Engineer: The target is a bacterial DUF3303 domain-containing protein: MLMIWHMEHRHTGETCFSGDEAKKALWDQAIESAKENGVTVLQFLVNASAHRFFFVIEAPDYDSIEETFGRCKTLGELEITPVRNW

The starting nanobody, numbered sequentially, is: EVQLVESGGGVVQPGGSLRLSCAASGSASDLIATAWYRQAPGKQRELVALISGIGKITSADSVKGRFTISRVNAKDTVYLQMNSLRPEDTALYYCYMFFFRRGSLQEYWGQGTLVTVSS

Backbone model:
Amino acid sequence: MLMIWHMEHRHTGETCFSGDEAKKALWDQAIESAKENGVTVLQFLVNASAHRFFFVIEAPDYDSIEETFGRCKTLGELEITPVRNW
Amino acid sequence: EVQLVESGGGVVQPGGSLRLSCAASGSASDLIATAWYRQAPGKQRELVALISGIGKITSADSVKGRFTISRVNAKDTVYLQMNSLRPEDTALYYCYMFFFRRGSLQEYWGQGTLVTVSS
Repeated sequence: MLMIWHMEHRHTGETCFSGDEAKKALWDQAIESAKENGVTVLQFLVNASAHRFFFVIEAPDYDSIEETFGRCKTLGELEITPVRNW
Repeated sequence: EVQLVESGGGVVQPGGSLRLSCAASGSASDLIATAWYRQAPGKQRELVALISGIGKITSADSVKGRFTISRVNAKDTVYLQMNSLRPEDTALYYCYMFFFRRGSLQEYWGQGTLVTVSS
């Protein structure tokens, strides 16, 4: 049974990596690996001025999300919250 | 620990070509990206070209169409083919590799190989 989750990534102006193609490649790699872990990215939105990424994802459990995105914690915080449709 | 060894730099006339290579002397598994950067005298180090672990290539606008980055996965070797060289390409060129292993990000830089473009 697939569940819906909200995942927020947050960093700061001091830790921003918008000009760092290598660090952006880590995020690209994580997103690309999602399907093989049973994770589907339904929405990916960015507020660049606030240094935040917002994801709506479909995944069977927390462990599959951690396997996909967990390493991105090296670039800022991740907050992962189970949600459902209104 | 990974050590990077660059080669292929030298003196070349404008319009000439050089091929830079970089070999990793350790395990290169878990590679996120590999790249070439350059630093000319009095300037900040800049990205020249990057190839990610998933094959996405990014190049500086100043070198698009002239420089090509490529990677040989079996040998953990990255190349920069530099064509139509110009005097403004004169710089120290650095190999860069970026890994995620054992829970952390690890960056490695070569010592640099000098490219001089002059008549």

Analyst: Every structure and outcome here comes from prediction rather than measurement.

Engineer: Should I expect F100M to boost binding?

Analyst: No, expect a decline. The binder's Phe100, in CDR3, rests against target Arg71, and methionine keeps that contact. A flat ring may suit the arginine better than a flexible chain does. Phenylalanine stays.

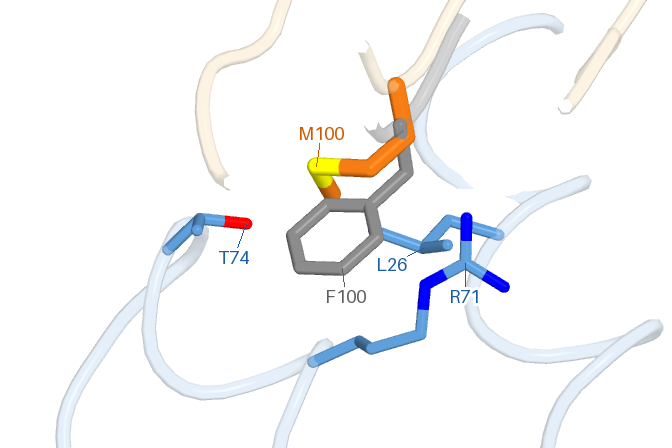
F100M is shown near target Leu26, Arg71 and Thr74, with the old side chain gray, the new one orange and target residues blue. Only one of the repeated predictions is pictured each time, with dashes for its possible hydrogen bonds; the text goes by what most predictions agree on, which may be fewer bonds.

Engineer: Would ordering I54M give me a better binder than I have now?

Analyst: No, a worse one is predicted. Ile54 in CDR2 lies against target Asp28, Gln29 and Glu32. Methionine loses Asp28, although binder Ile32 gains a backbone hydrogen bond to Gln29. The branched isoleucine probably fits this helical surface better, and it remains.

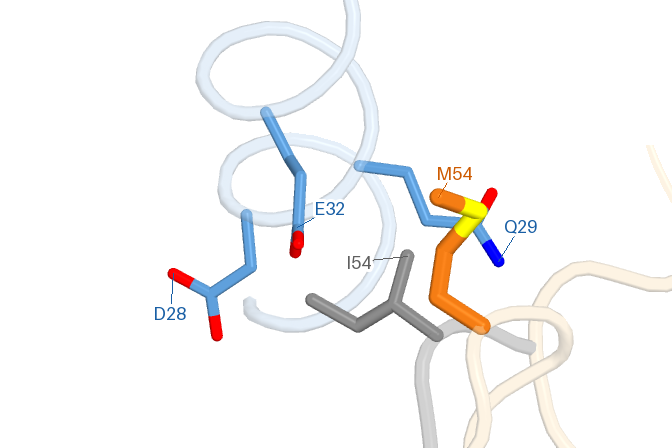
I54M is shown with target Asp28, Gln29 and Glu32.

Engineer: How would you characterise the impact of K56G with F98H on the bound state?

Analyst: It is predicted to be greatly destabilised. In the baseline, CDR2 Lys56 forms a salt bridge with target Asp28, and CDR3 Phe98 touches target Ala22 and Lys23. The edited binder cannot be placed reliably. Either the lost charge or the more polar ring could be responsible.

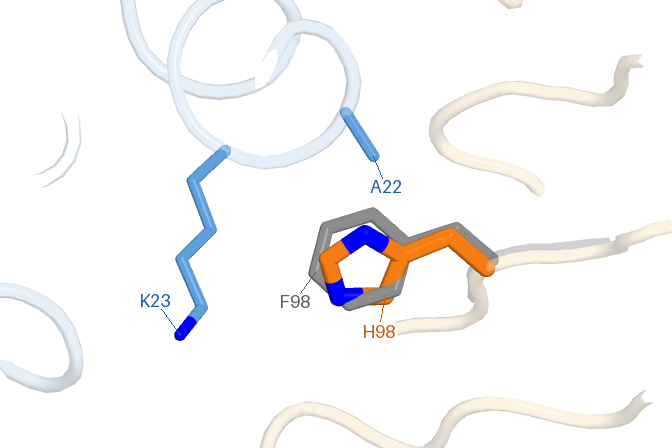
F98H is shown with target Ala22 and Lys23.

Engineer: If we introduced L105R, should we expect the binder to improve?

Analyst: No, expect a decline. Leu105 in CDR3 touches target Thr74. Arginine adds hydrogen bonds to that residue, including its backbone, and reaches target Leu26 and Leu75. However, it brings positive charge close to target Lys23, which loses contact with binder Phe98. Repulsion may outweigh the gains.

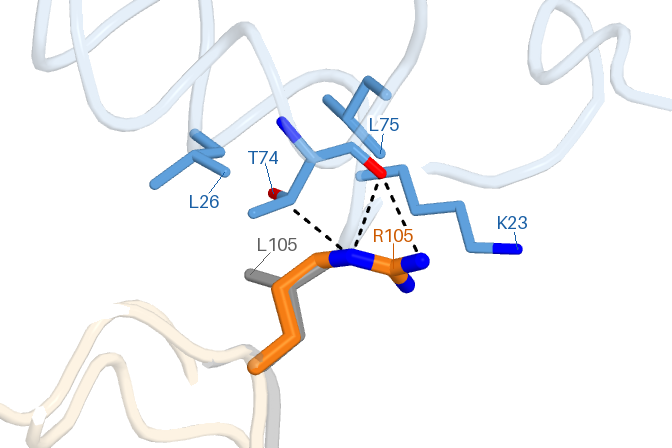
L105R is shown with target Lys23, Leu26, Thr74 and Leu75.

Engineer: Would the I32L design bind the target better or worse than the baseline?

Analyst: Far worse, by prediction. Ile32 in CDR1 sits against target Ala25 and Leu26, whereas leucine yields no dependable bound arrangement. The two side chains match in size and are both hydrophobic, which suggests that the position of the branch matters.

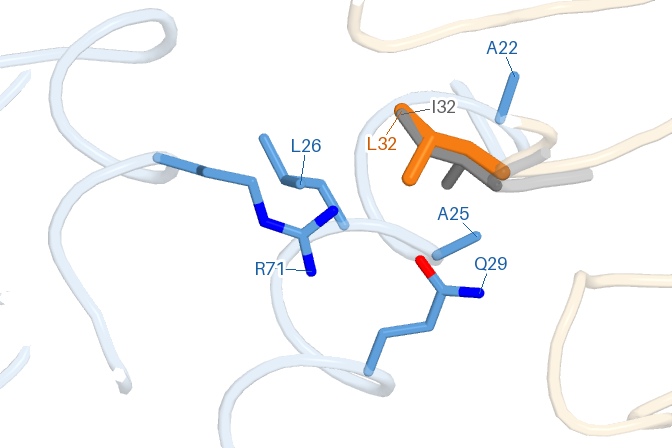
I32L is shown with target residues including Ala25, Leu26 and Gln29.

Engineer: Should F98Y go into the affinity-maturation round?

Analyst: No, it is predicted to undermine binding. Tyrosine preserves this CDR3 position's contacts with target Ala22 and Lys23, and binder Leu105 gains one with target Leu26. The contacts do not explain the decline, though partly burying a hydroxyl can be costly.

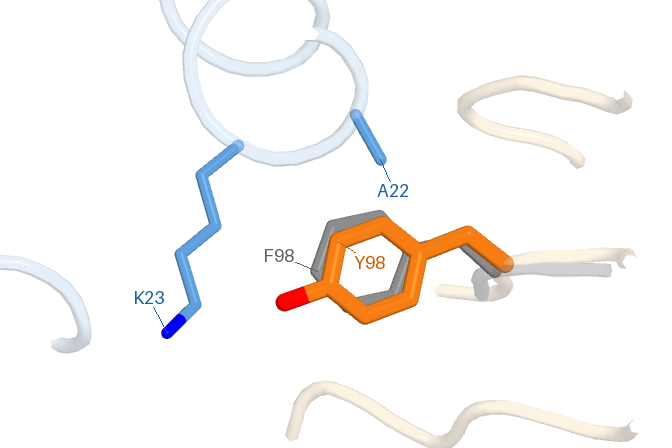
F98Y is shown with target Ala22 and Lys23.

Engineer: Should I expect S52L to boost binding?

Analyst: No, expect a steep decline. Ser52 in CDR2 only grazes target Ala25, and with leucine the binder's placement becomes uncertain. A light contact need not mean spare room, and the larger side chain may crowd the target helix.

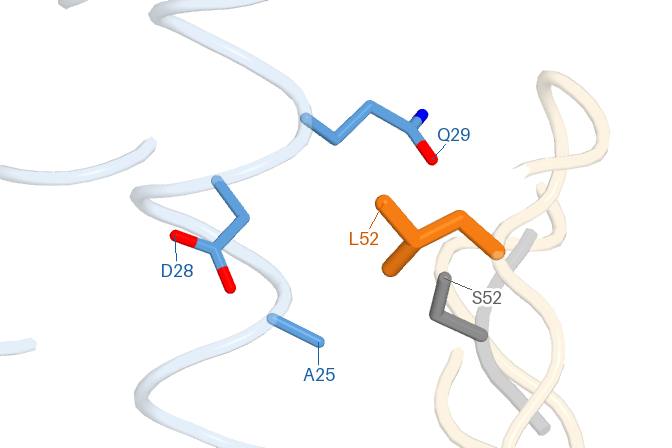
S52L is shown with target Ala25, Asp28 and Gln29.

Engineer: Would ordering I32F with L50M give me a better binder?

Analyst: No, a much worse one is predicted. Binder Ile32 normally meets target Ala25 and Leu26, while CDR2 Leu50 meets target Glu21 and Ala22. No trustworthy complex emerges for the pair. A bulky ring may fit poorly where even leucine is disfavored, but methionine could contribute too.

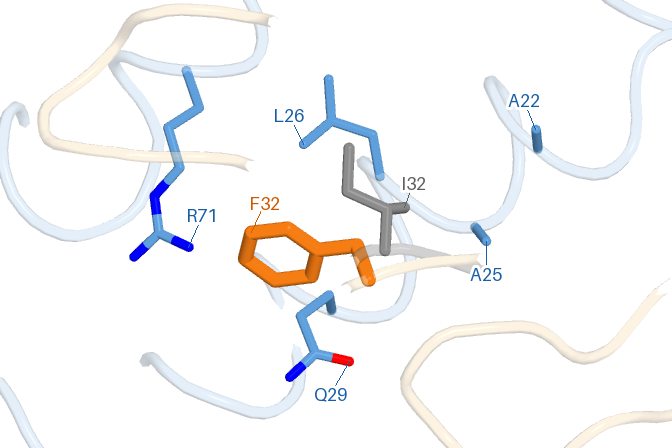
I32F is shown with target residues including Ala22, Ala25 and Leu26.

Engineer: What do S52M and T58N together do to the bound state?

Analyst: They strongly destabilise it in the prediction. The baseline has binder Ser52 beside target Ala25 and binder Thr58 against target Glu21, and the new CDR2 contacts cannot be assigned with confidence. Crowding at position 52 would agree with S52L, although asparagine's effect is not isolated.

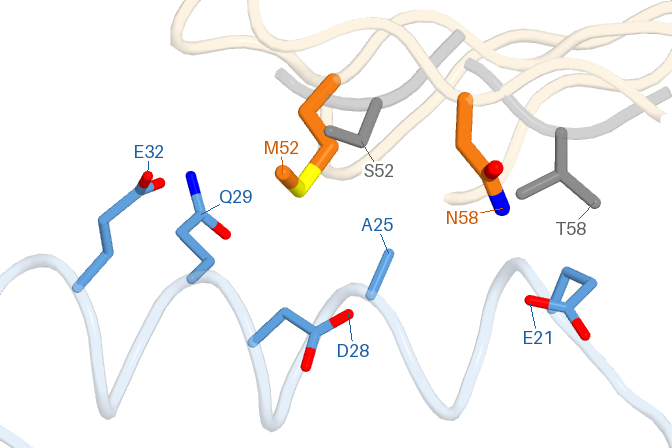
S52M and T58N are shown with target residues including Glu21, Ala25 and Asp28.

Engineer: If we introduced L50S with F100M, should we expect improvement?

Analyst: No, expect a large decline. Binder Leu50 covers target Glu21 and Ala22, and binder Phe100 meets target Arg71, but this design has no credible fit to the target. F100M alone is less damaging, so shrinking Leu50 to a polar serine probably removes useful packing.

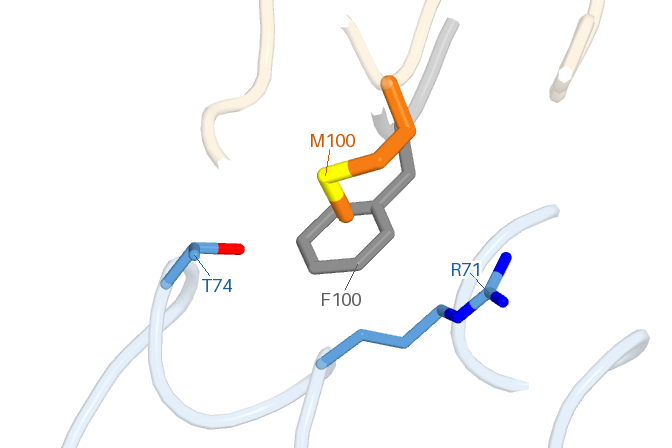
F100M is shown with target Arg71 and Thr74.

Engineer: Would Y96N bind better or worse than the baseline?

Analyst: Worse, as modelled. Tyr96 in CDR3 reaches target Ala22, while the shorter asparagine holds no lasting contact. Binder Leu31 also loses its backbone hydrogen bond to target Gln29, framework Leu47 leaves target Glu21, and binder Leu50 leaves Ala22. In exchange, binder Asp30 forms a salt bridge with target Arg71, and binder Phe100 and Leu105 reach target Leu26 and Lys23, respectively. Such widespread change suggests that the tyrosine helps set the binder's orientation.

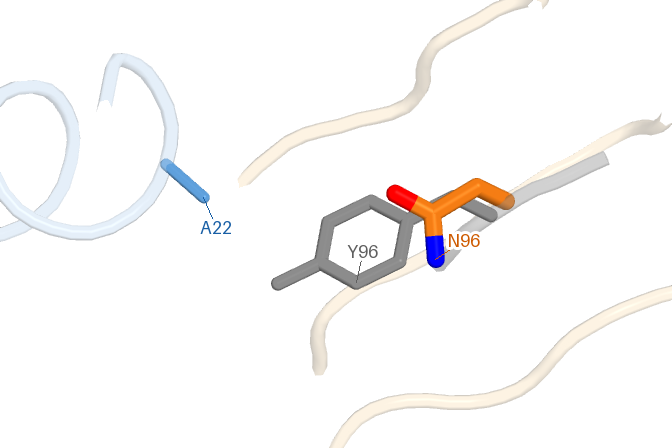
Y96N is shown with target Ala22.

Engineer: Should S52L with T58H go into affinity maturation?

Analyst: No, the pair is predicted to undermine binding severely. Binder Ser52 and Thr58 lie by target Ala25 and Glu21, respectively, and replacing them leaves the complex ill-defined. S52L alone behaves similarly, so histidine offers no apparent rescue.

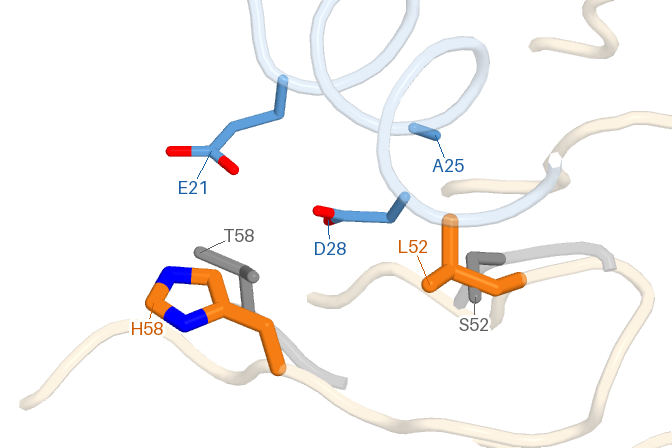
S52L and T58H are shown with target Glu21, Ala25 and Asp28.

Engineer: Should I expect F100K with G103Q to boost binding?

Analyst: No, expect a sharp decline. In CDR3, Phe100 leans on target Arg71 and Gly103 brushes target Thr74. The new design's geometry is too uncertain to read. Lysine might repel Arg71, or the loop might need glycine's small size and flexibility.

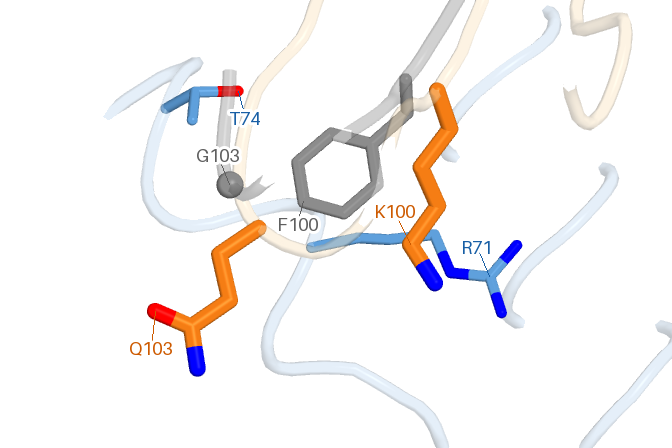
F100K and G103Q are shown with target Arg71 and Thr74.

Engineer: Would ordering L50V give me a better binder than I have now?

Analyst: No, the prediction is a far worse binder. Leu50 in CDR2 spans target Glu21 and Ala22, and valine gives no convincing bound position. Valine is also hydrophobic, so leucine's reach and shape seem important. The baseline is still the starting sequence.

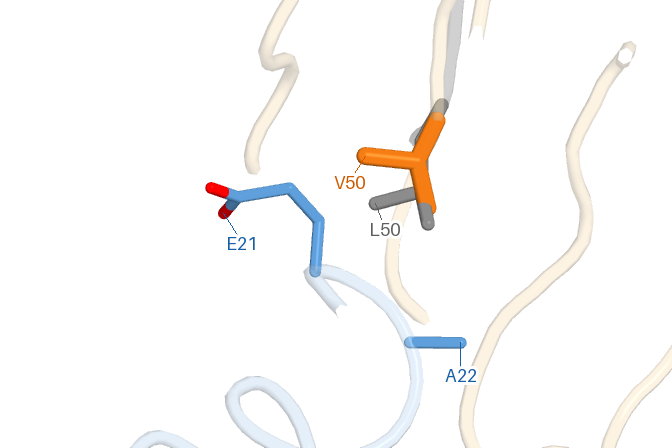
L50V is shown with target Glu21 and Ala22.

Engineer: How would you characterise the impact of Y96R with L105V on the bound state?

Analyst: It is predicted to be heavily destabilised, so neither edit is kept. In the baseline, binder Tyr96 meets target Ala22 and binder Leu105 meets target Thr74, but the edited design settles into no reliable position. A charged arginine may be unsuited to the nonpolar alanine, or valine may be too short, and the two effects cannot be separated.

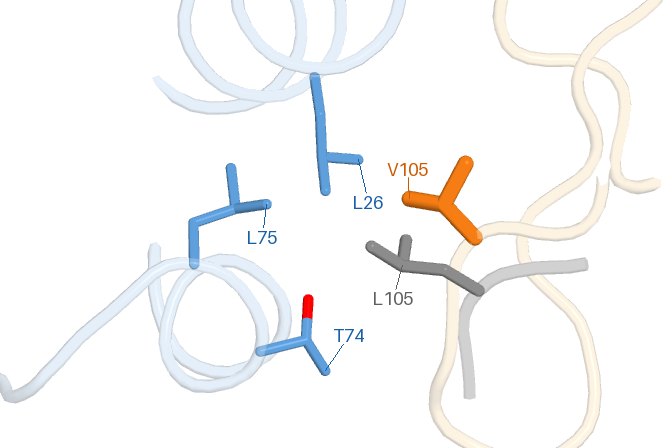
L105V is shown with target Leu26, Thr74 and Leu75.

Engineer: If we introduced I32V with F100Y, should we expect the binder to improve?

Analyst: Yes, improvement is expected, and both edits enter the baseline. Binder Val32 retains isoleucine's contacts with target Ala25 and Leu26. Binder Tyr100 keeps target Arg71 and adds Leu26. Valine preserves the branch next to the backbone and tyrosine preserves the ring, which may be why they fit. Neither edit appears alone, so the credit belongs to the pair.

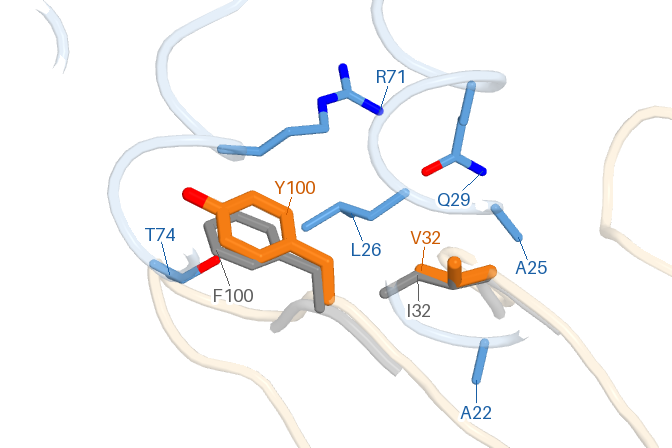
I32V and F100Y are shown with target residues including Ala25, Leu26 and Arg71.

Engineer: Would the G53A design bind the target better or worse than the baseline?

Analyst: Better, by prediction, and it becomes the baseline. Gly53 in CDR2 has no persistent contact with the target, whereas alanine just reaches target Gln29. Meanwhile binder Ala33 loses its contact with target Ala22. These changes hardly explain the gain, but alanine allows fewer backbone conformations than glycine and may steady the loop.

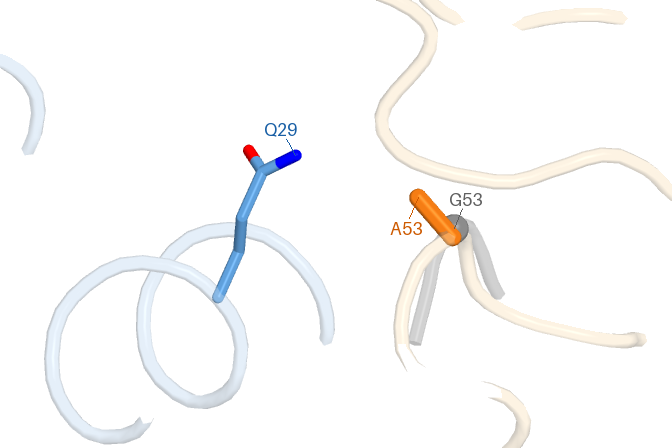
G53A is shown with target Gln29.

Engineer: Should F98L with R102D go into the affinity-maturation round?

Analyst: That is optional, since predicted binding is about the same, and the baseline does not change. Binder Leu98 keeps phenylalanine's contact with target Ala22 but gives up Lys23. CDR3 position 102 makes no lasting target contact as either arginine or aspartate. Elsewhere, binder Ala33 regains target Ala22, binder Tyr100 trades target Leu26 for Thr74, and binder Leu105 picks up Leu26. The gains and losses may roughly cancel.

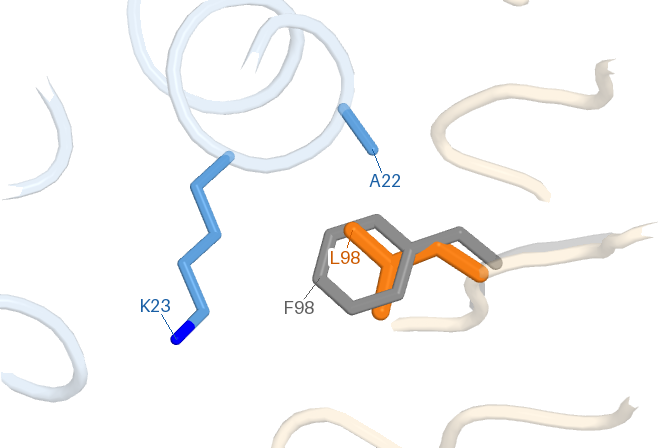
F98L is shown with target Ala22 and Lys23.

Engineer: Should I expect Y100P to boost binding?

Analyst: No, expect a large decline. Binder Tyr100 lies against target Leu26 and Arg71, and proline keeps only Leu26. Binder Ala33 regains target Ala22 and binder Glu107 forms a salt bridge with target Lys23, apparently without compensating. Losing the aromatic ring against Arg71 probably matters, and proline may also distort the CDR3 backbone.

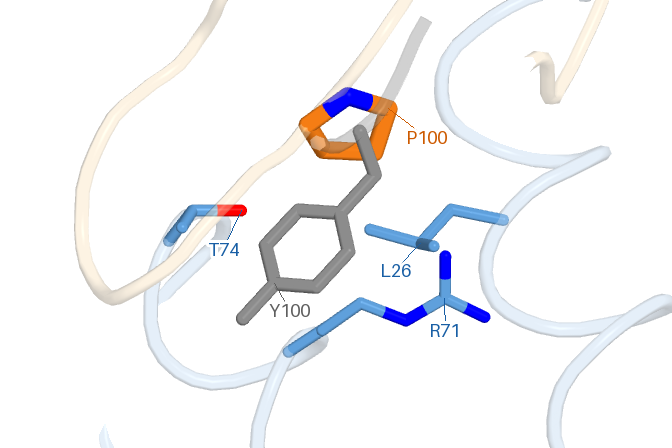
Y100P is shown with target Leu26, Arg71 and Thr74.

Engineer: Which design is best overall?

Analyst: The one carrying I32V, G53A and F100Y. It is predicted to bind better than the start, with moderate confidence in its interface. Its sequence is: EVQLVESGGGVVQPGGSLRLSCAASGSASDLVATAWYRQAPGKQRELVALISAIGKITSADSVKGRFTISRVNAKDTVYLQMNSLRPEDTALYYCYMFFYRRGSLQEYWGQGTLVTVSS

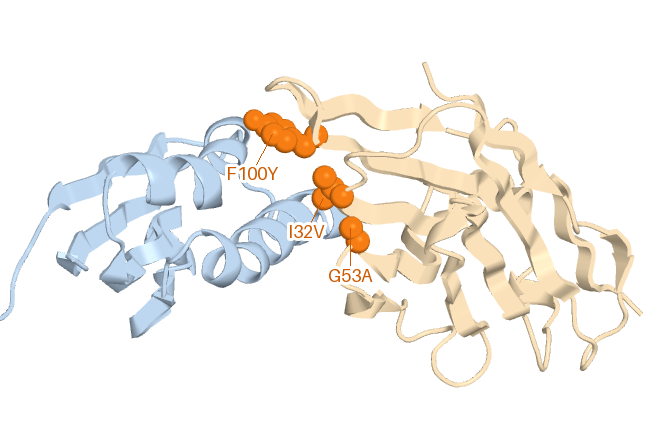
The final complex is shown with the target pale blue, the binder pale orange and the I32V, G53A and F100Y side chains as orange spheres.

Engineer: What does this target want from a binder?

Analyst: The predictions favor closely fitted, largely hydrophobic side chains along the target's helical surface from Glu21 to Glu32. That means valine or isoleucine, both branched next to the backbone, at binder position 32 against target Ala25 and Leu26, and leucine at 50 over Glu21 and Ala22. CDR2 does best with small residues at 52 and 53, serine and alanine, and with isoleucine at 54. The best design also keeps binder Lys56 paired with target Asp28, and binder Thr58 against Glu21, though neither is edited alone.

In CDR3, they favor tyrosine at 96 and a nonpolar side chain at 98 beside target Ala22, an aromatic ring at 100 against target Arg71, and leucine at 105 by target Thr74. They disfavor bulk at 52, shorter residues at 50, leucine at 32, polar rings at 98, loss of the aromatic ring at 96 or 100, and positive charge at 105 near target Lys23.